User: The target is CdiI immunity protein domain-containing protein: MANAFVFGKDNVTGFGSTFIDVLADYWRPYIQQVGVDEKVYIFYDMFFGYIDFSELTQKQYMQCYKQLEKAIEVDLDKIENFYNHYPKELVYKAWFDEIKPAMQESPLYQS
The starting antibody Fv, numbered sequentially along each chain, is: VH: QVQLVQSGAEVKKPGASVKVSCKAFGYIFTFRPMHWVRQAPGQGLEWVGWIRTNDNYINYAQKFQGRVTMTRDTSISTAYMELSRLRSDDTAVYYCARATAQEIKRIIWGQGTMVTVSS VL: DIQMTQSPSSVSASVGDRVTIACRASESIKYAVNWYQQRPGKAPQLLIYAADTRSSGVPSRFSGSGSGTDFTLTINSLQPEDFATYYCQQLMRYPMTFGGGTKLEIK

Backbone model:
Amino acid sequence: MANAFVFGKDNVTGFGSTFIDVLADYWRPYIQQVGVDEKVYIFYDMFFGYIDFSELTQKQYMQCYKQLEKAIEVDLDKIENFYNHYPKELVYKAWFDEIKPAMQESPLYQS
Amino acid sequence: QVQLVQSGAEVKKPGASVKVSCKAFGYIFTFRPMHWVRQAPGQGLEWVGWIRTNDNYINYAQKFQGRVTMTRDTSISTAYMELSRLRSDDTAVYYCARATAQEIKRIIWGQGTMVTVSS
Amino acid sequence: DIQMTQSPSSVSASVGDRVTIACRASESIKYAVNWYQQRPGKAPQLLIYAADTRSSGVPSRFSGSGSGTDFTLTINSLQPEDFATYYCQQLMRYPMTFGGGTKLEIK
Repeated sequence: MANAFVFGKDNVTGFGSTFIDVLADYWRPYIQQVGVDEKVYIFYDMFFGYIDFSELTQKQYMQCYKQLEKAIEVDLDKIENFYNHYPKELVYKAWFDEIKPAMQESPLYQS
Repeated sequence: QVQLVQSGAEVKKPGASVKVSCKAFGYIFTFRPMHWVRQAPGQGLEWVGWIRTNDNYINYAQKFQGRVTMTRDTSISTAYMELSRLRSDDTAVYYCARATAQEIKRIIWGQGTMVTVSS
Repeated sequence: DIQMTQSPSSVSASVGDRVTIACRASESIKYAVNWYQQRPGKAPQLLIYAADTRSSGVPSRFSGSGSGTDFTLTINSLQPEDFATYYCQQLMRYPMTFGGGTKLEIK
């Protein structure tokens, strides 16, 4: 599992490293607002390719979910020069087709 | 293609400081942190610390706290490590290392900078 | 600090042999272990990450295993180019400590 978002033992979504790097950088301030960025990013920062939410409590996980939802569904459209014109459409498609469903299927998700 | 190029070897006296540079090529400098690792002659590897290049967040190994300073200049894609109050046991090769290559988990290392501290 | 106790400190083996190198962490680090090969005069190179996954281009004769506190690197059918020093590193907690190294000498 080289480059992935991890939401639970069996809840993993893999992507190319450029996509992961763009989202990792974009999401970091949002995860920082929850105060769990060190835990979520430790493997990404330390030579793995994982952004790992699986060790969070359900409360922390849901706070992160709401922050990521805001980052993509509310704030992304407002950014004029997203990572030197990196295609926002790729981000929206990955979020709605793969990432959001994977987060919602995690045992940590509370509907 | 992805490459880290470090500054040249340094010879210093005890009590001086040294600043080693590490220039990055072939990737977006701010996406991944820069790690610094050293190796004394004939000895093992020792993690010195890292700097998150997008926001300047830093963590040093405790044994270097107070003597090491890591900085970066994003306009020229360069990280720096400065070690002060040098002593003979700081003699080592100092490496910069980047966490991950684009496609597959790899670590890209600089060529190393030999720092010799002798009276 | 998490200590990584690596053993043996050196080993002599012949081409074709199987060699096993161990690292023990002073506390559980799950799978957060890298293994490195360092040839004389060169920077280290990543062999295994996340305890058991080979880095790109690493021959299949290298394998890693373990979780929690006990980890191993195994080299099957040792080749002349495998003469090097091998290091483990934990990546669970600051500072990201290395094992003491294992020098592998070819008889």

Model: All structures and binding outcomes here are computed predictions, not measurements.

User: The first design changes VH alanine 101 and glutamine 102 to aspartate. Both graze target Ser17, and the glutamine also brushes Asn3 and Thr18. Is this a better binder?

Model: Yes, it is predicted to be better, and becomes the working design. VH Asp101 grazes target Asn3 and Ser17, VH Asp102 makes no lasting contact, and VL Tyr94 gains packing on target Ile42. These contacts don't clearly explain the gain.

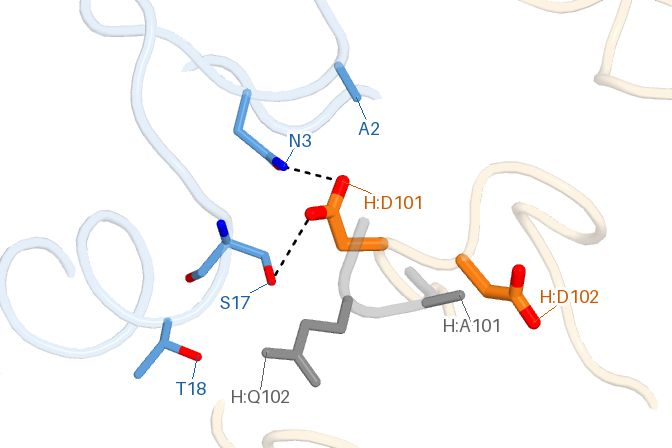
VH alanine 101 and glutamine 102 to aspartate near target Asn3 and Ser17, with old side chains gray, new ones orange and target residues blue. These views use one predicted model apiece and draw its polar contacts as dashes; only those that persist from model to model count as bonds in the text.

User: VH Arg32 forms a salt bridge with target Asp21, hydrogen-bonds to Asn3 and rests against Tyr44. Could arginine 32 to phenylalanine tighten the hold?

Model: No, the predicted hold is far looser, with no reliable bound arrangement. Phenylalanine probably cannot replace the charge pairing and hydrogen bonding, and arginine stays.

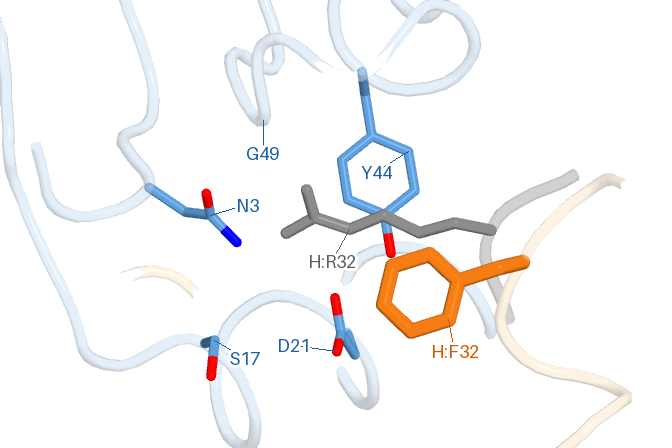
VH arginine 32 to phenylalanine, with target Asn3, Asp21 and Tyr44.

User: VH Arg106 touches target Ala2 and hydrogen-bonds to the Phe47 backbone, while VL Tyr31 lies against target Phe43. Does VH arginine 106 to methionine with VL tyrosine 31 to histidine destabilize the association?

Model: Yes, the modelled association is much less stable, so both are dropped. No dependable complex emerges. Losing the backbone bond or weakening the aromatic packing could be responsible.

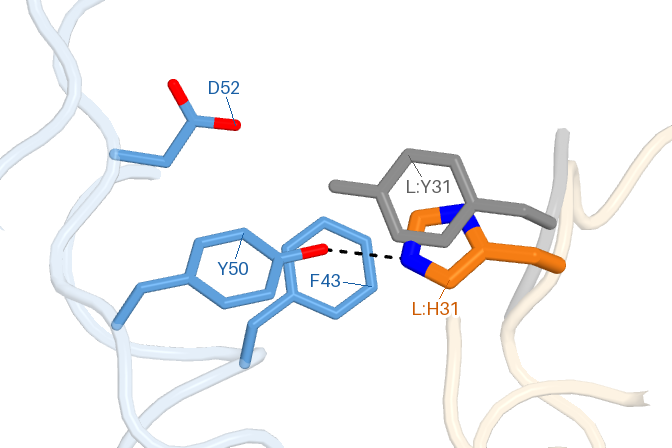
VL tyrosine 31 to histidine, with target Phe43, Tyr50 and Asp52.

User: Next come VH arginine 52 to lysine, VH alanine 99 to glycine and VL valine 33 to leucine. The arginine pairs with target Asp45 and touches Arg28, the alanine meets Phe47, and the valine grazes Phe48. Does this outperform the working design?

Model: No, it is predicted to underperform badly and is discarded. Without a trustworthy pose, the contacts cannot show which mutation is responsible.

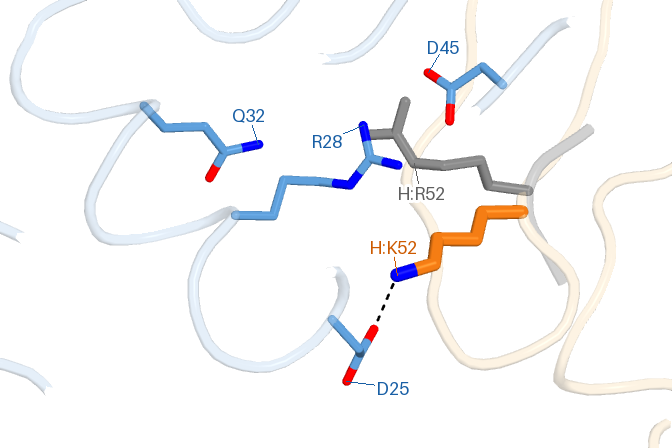
VH arginine 52 to lysine, with target Asp25, Arg28 and Asp45.

User: VL Met96 sits against target Met46. After methionine 96 to tyrosine, how well does the antibody bind?

Model: Far less well, by prediction, so the mutation is rejected. The antibody finds no convincing placement, perhaps because a bulky, rigid ring doesn't fit beside target Met46.

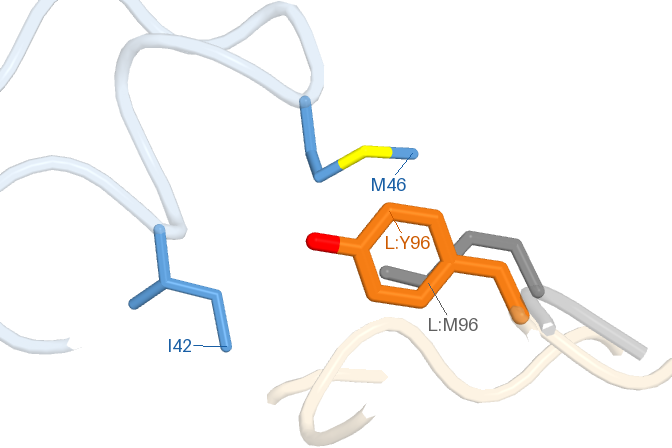
VL methionine 96 to tyrosine, with target Ile42 and Met46.

User: Consider VH arginine 32 to tyrosine, VH arginine 52 to glutamine and VL tyrosine 49 to glutamate. The arginines pair with target Asp21 and Asp45 respectively, and the framework tyrosine meets target Phe48. Does this design retain less affinity?

Model: Yes, predicted affinity falls sharply, and none is kept. The bound structure is uncertain. Removing VH Arg32 may suffice, given the phenylalanine result, though a charge beside target Phe48 could also hurt.

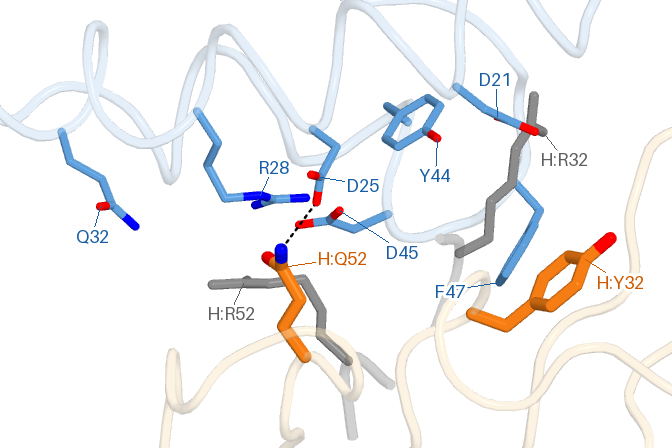
VH arginine 32 to tyrosine and arginine 52 to glutamine, with target Asp21, Arg28 and Asp45.

User: VH Ile107, in CDR-H3, presses against target Phe47. Does isoleucine 107 to methionine make a better binder?

Model: No, it is predicted to be poorer, so isoleucine stays. Methionine still reaches target Phe47 and VH Asp102 now touches target Asn3, but VH Arg32 loses its bond to Asn3 and its packing on target Tyr44. The branched isoleucine may seat the loop better.

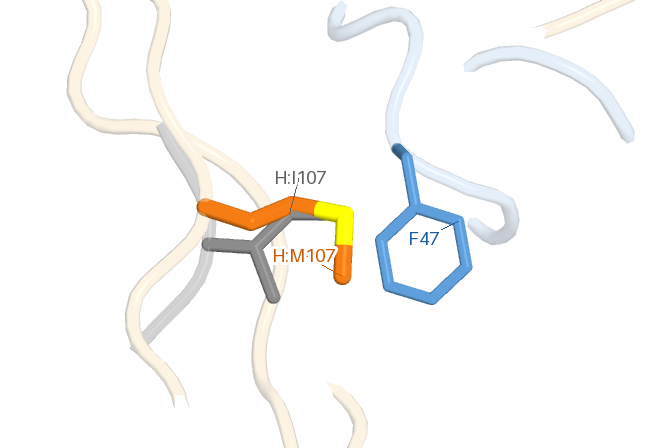
VH isoleucine 107 to methionine, with target Phe47.

User: VH His35 hydrogen-bonds to the backbone of target Asp45 and touches Met46 and Phe47. Could histidine 35 to leucine give a tighter hold?

Model: No, the computed hold is looser, and histidine remains. Leucine keeps only the target Met46 contact, while contacts elsewhere are both gained and lost. The site seems to need hydrogen bonding alongside packing, which leucine cannot supply.

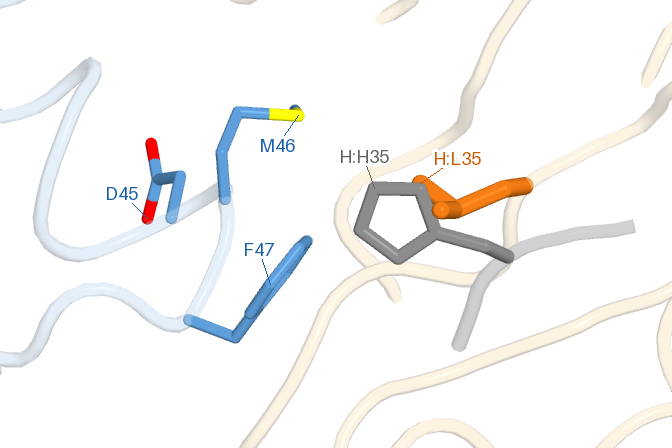
VH histidine 35 to leucine, with target Asp45, Met46 and Phe47.

User: VH Phe29 grazes target Asp21, and VH Phe31 lies against target Asp21, Asp25 and Tyr83. Does phenylalanine 29 to arginine with phenylalanine 31 to lysine make the association less stable?

Model: No, predicted stability is about the same, and the working design stands. Both new side chains only skim the target, forming no salt bridges. Positive charge near the aspartates may merely offset lost packing.

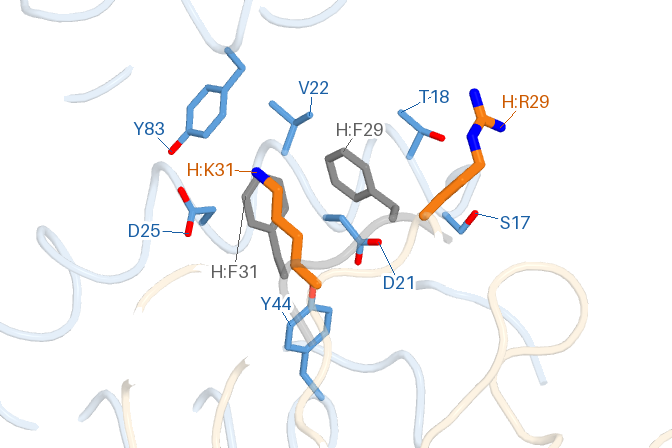
VH phenylalanine 29 to arginine and phenylalanine 31 to lysine, with target Asp21, Asp25 and Tyr83.

User: Back in CDR-L3, at the contact with target Met46, does VL methionine 96 to proline outperform the working design?

Model: Yes, it outperforms in the predictions and is carried forward. Proline also touches target Met46, so the contacts alone don't explain this. Its compact ring may steady the loop while fitting where tyrosine apparently cannot.

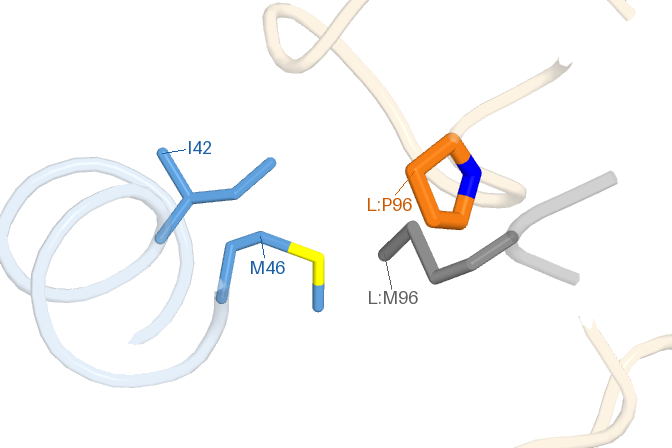
VL methionine 96 to proline, with target Ile42 and Met46.

User: VH Ala99 touches target Phe47. After alanine 99 to glycine alone, how well does the antibody bind?

Model: It is expected to bind less well, so alanine stays. Glycine hardly reaches target Phe47, and VH Phe31 loses its packing on target Asp25. The alanine methyl probably fills a small space against the aromatic ring.

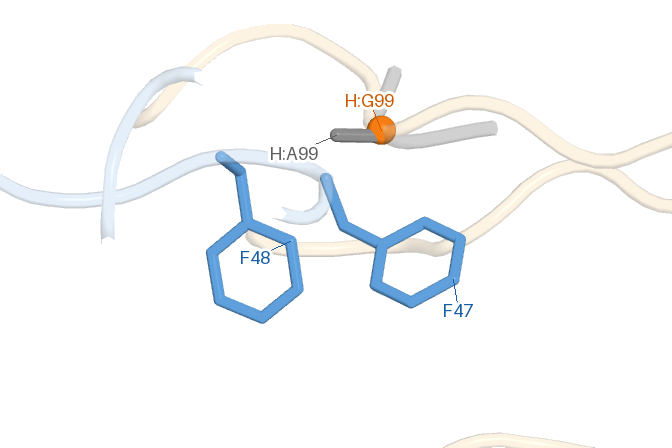
VH alanine 99 to glycine, with target Phe47 and Phe48.

User: VL Lys30, in CDR-L1, forms a salt bridge with target Glu55. Does lysine 30 to arginine leave less affinity?

Model: No, predicted affinity rises, making this the working design. Arginine keeps that bridge and adds one to target Asp52, probably because its broad guanidinium group can span both acids.

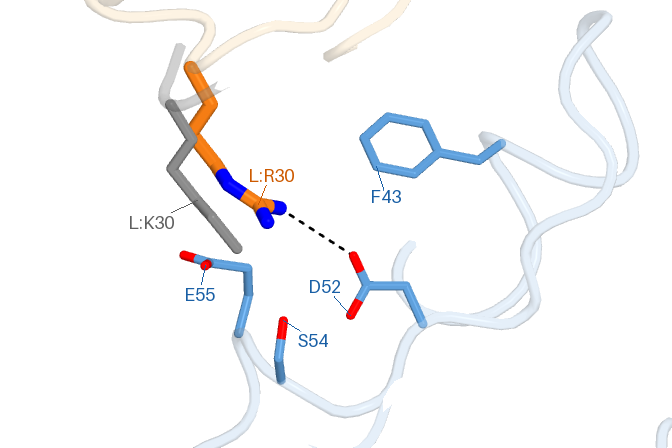
VL lysine 30 to arginine, with target Asp52, Ser54 and Glu55.

User: Now take VH arginine 52 to lysine, threonine 53 to leucine and arginine 106 to lysine. The first currently touches target Arg28, the second has no regular partner, and the third grazes target Ala2, Phe47 and Gly49. Is this a better binder?

Model: No, the two are predicted to be on par, so nothing is adopted. VH Lys52 pairs with target Asp25, VH Leu53 stays unengaged, and VH Lys106 brushes target Phe48. VH Tyr57 gains contacts with target Arg28 and Gln32. Lysine at VH 52 thus seems tolerable, at least in this combination.

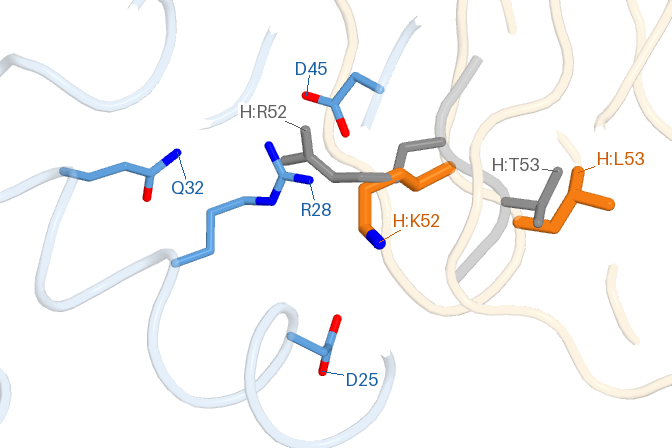
VH arginine 52 to lysine and threonine 53 to leucine, with target Asp25, Arg28 and Gln32.

User: Could VH phenylalanine 29 to serine, VH lysine 105 to valine and VL leucine 91 to isoleucine tighten the hold? Only the leucine currently has steady contacts, with target Met46 and Phe48.

Model: Yes, the modelled hold is tighter, and all three join the working design. VL Ile91 adds target Phe43, VH Val105 meets target Ala2, and VH Ser29 remains unengaged. VH Arg32 also gains a hydrogen bond to target Tyr44. Extra hydrophobic packing plausibly helps, but no single mutation can be credited.

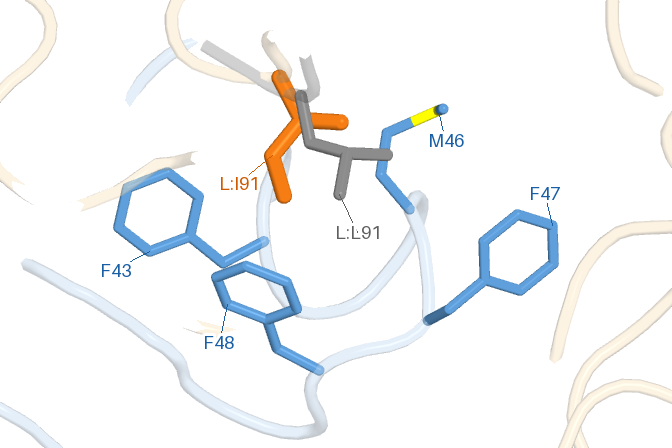
VL leucine 91 to isoleucine, with target Phe43, Met46 and Phe48.

User: VH Asn54, in CDR-H2, has no persistent target contact in the working design. Does asparagine 54 to tyrosine destabilize the association?

Model: Yes, computed stability drops, so asparagine stays. Tyrosine leans on target Asp25, but VH Asp55 now sits near that same acid, and VH Glu103 loses contacts with target Ser17. Repulsion and lost hydrogen bonding may outweigh the new packing.

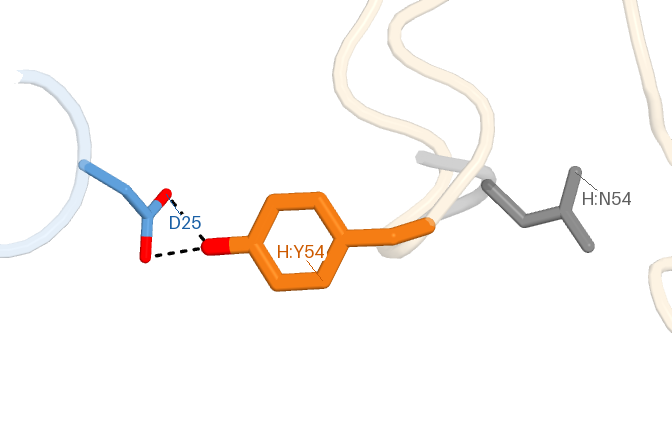
VH asparagine 54 to tyrosine beside target Asp25, with the old binder laid onto the new pose.

User: VH Arg52 pairs with target Asp25, VH Tyr57 touches target Arg28, and VL Arg30 engages target Asp52, Ser54 and Glu55. Does combining VH arginine 52 to tyrosine, VH tyrosine 57 to arginine and VL arginine 30 to serine outperform the working design?

Model: No, they are predicted to perform alike, so the working design stands. VH Tyr52 hydrogen-bonds to target Arg28 and Asp45 and meets Tyr44. However, VH Arg57 puts like charge beside target Arg28, and VL Ser30 loses the salt bridges. Gains and losses may cancel.

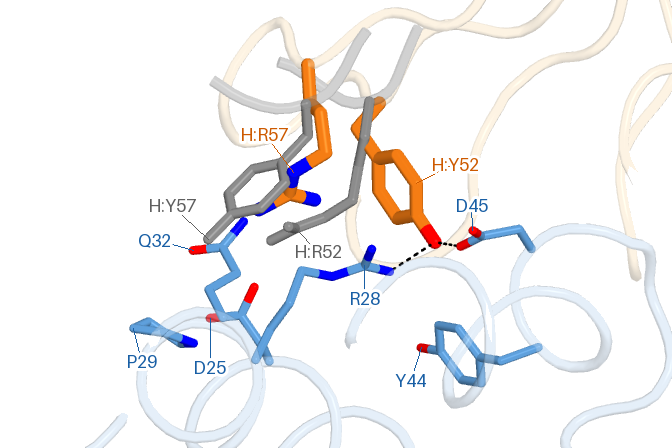
VH arginine 52 to tyrosine and tyrosine 57 to arginine, with target Arg28, Tyr44 and Asp45.

User: Which design is best overall?

Model: The working design, carrying VH Ser29, Asp101, Asp102 and Val105 with VL Arg30, Ile91 and Pro96, is predicted to bind far better than the start: VH: QVQLVQSGAEVKKPGASVKVSCKAFGYISTFRPMHWVRQAPGQGLEWVGWIRTNDNYINYAQKFQGRVTMTRDTSISTAYMELSRLRSDDTAVYYCARATDDEIVRIIWGQGTMVTVSS VL: DIQMTQSPSSVSASVGDRVTIACRASESIRYAVNWYQQRPGKAPQLLIYAADTRSSGVPSRFSGSGSGTDFTLTINSLQPEDFATYYCQQIMRYPPTFGGGTKLEIK

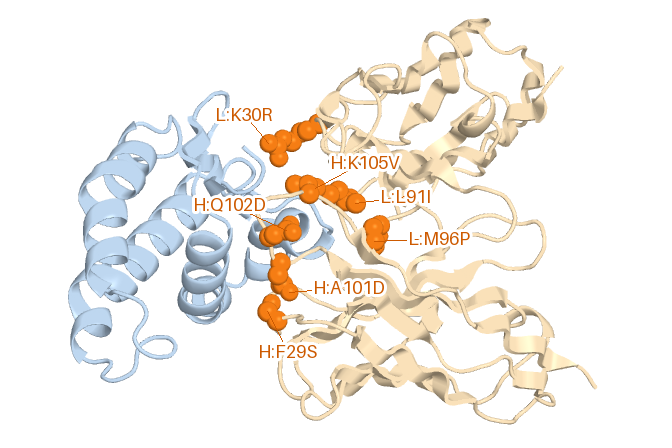
The final complex, with the target pale blue, the binder pale orange and side chains that differ from the start as orange spheres.

User: What does this target want from a binder?

Model: The predictions favor close-fitting packing around target Phe43, Met46, Phe47 and Phe48. It comes from compact nonpolar side chains at VH Ala99 and Ile107 and VL Ile91 and Pro96, together with the rings of VL Tyr31 and Tyr49. Around that patch, they favor well-placed polar groups: VH Arg32 for target Asp21, VH His35 for the target Asp45 backbone, and VL Arg30 for target Asp52 and Glu55. VH 52 appears more tolerant.

They disfavor aromatic replacements at VH 32, VH 54 and VL 96, glycine at VH 99, methionine at VH 107, and trading the hydrogen bond at VH 35 for plain hydrophobic bulk.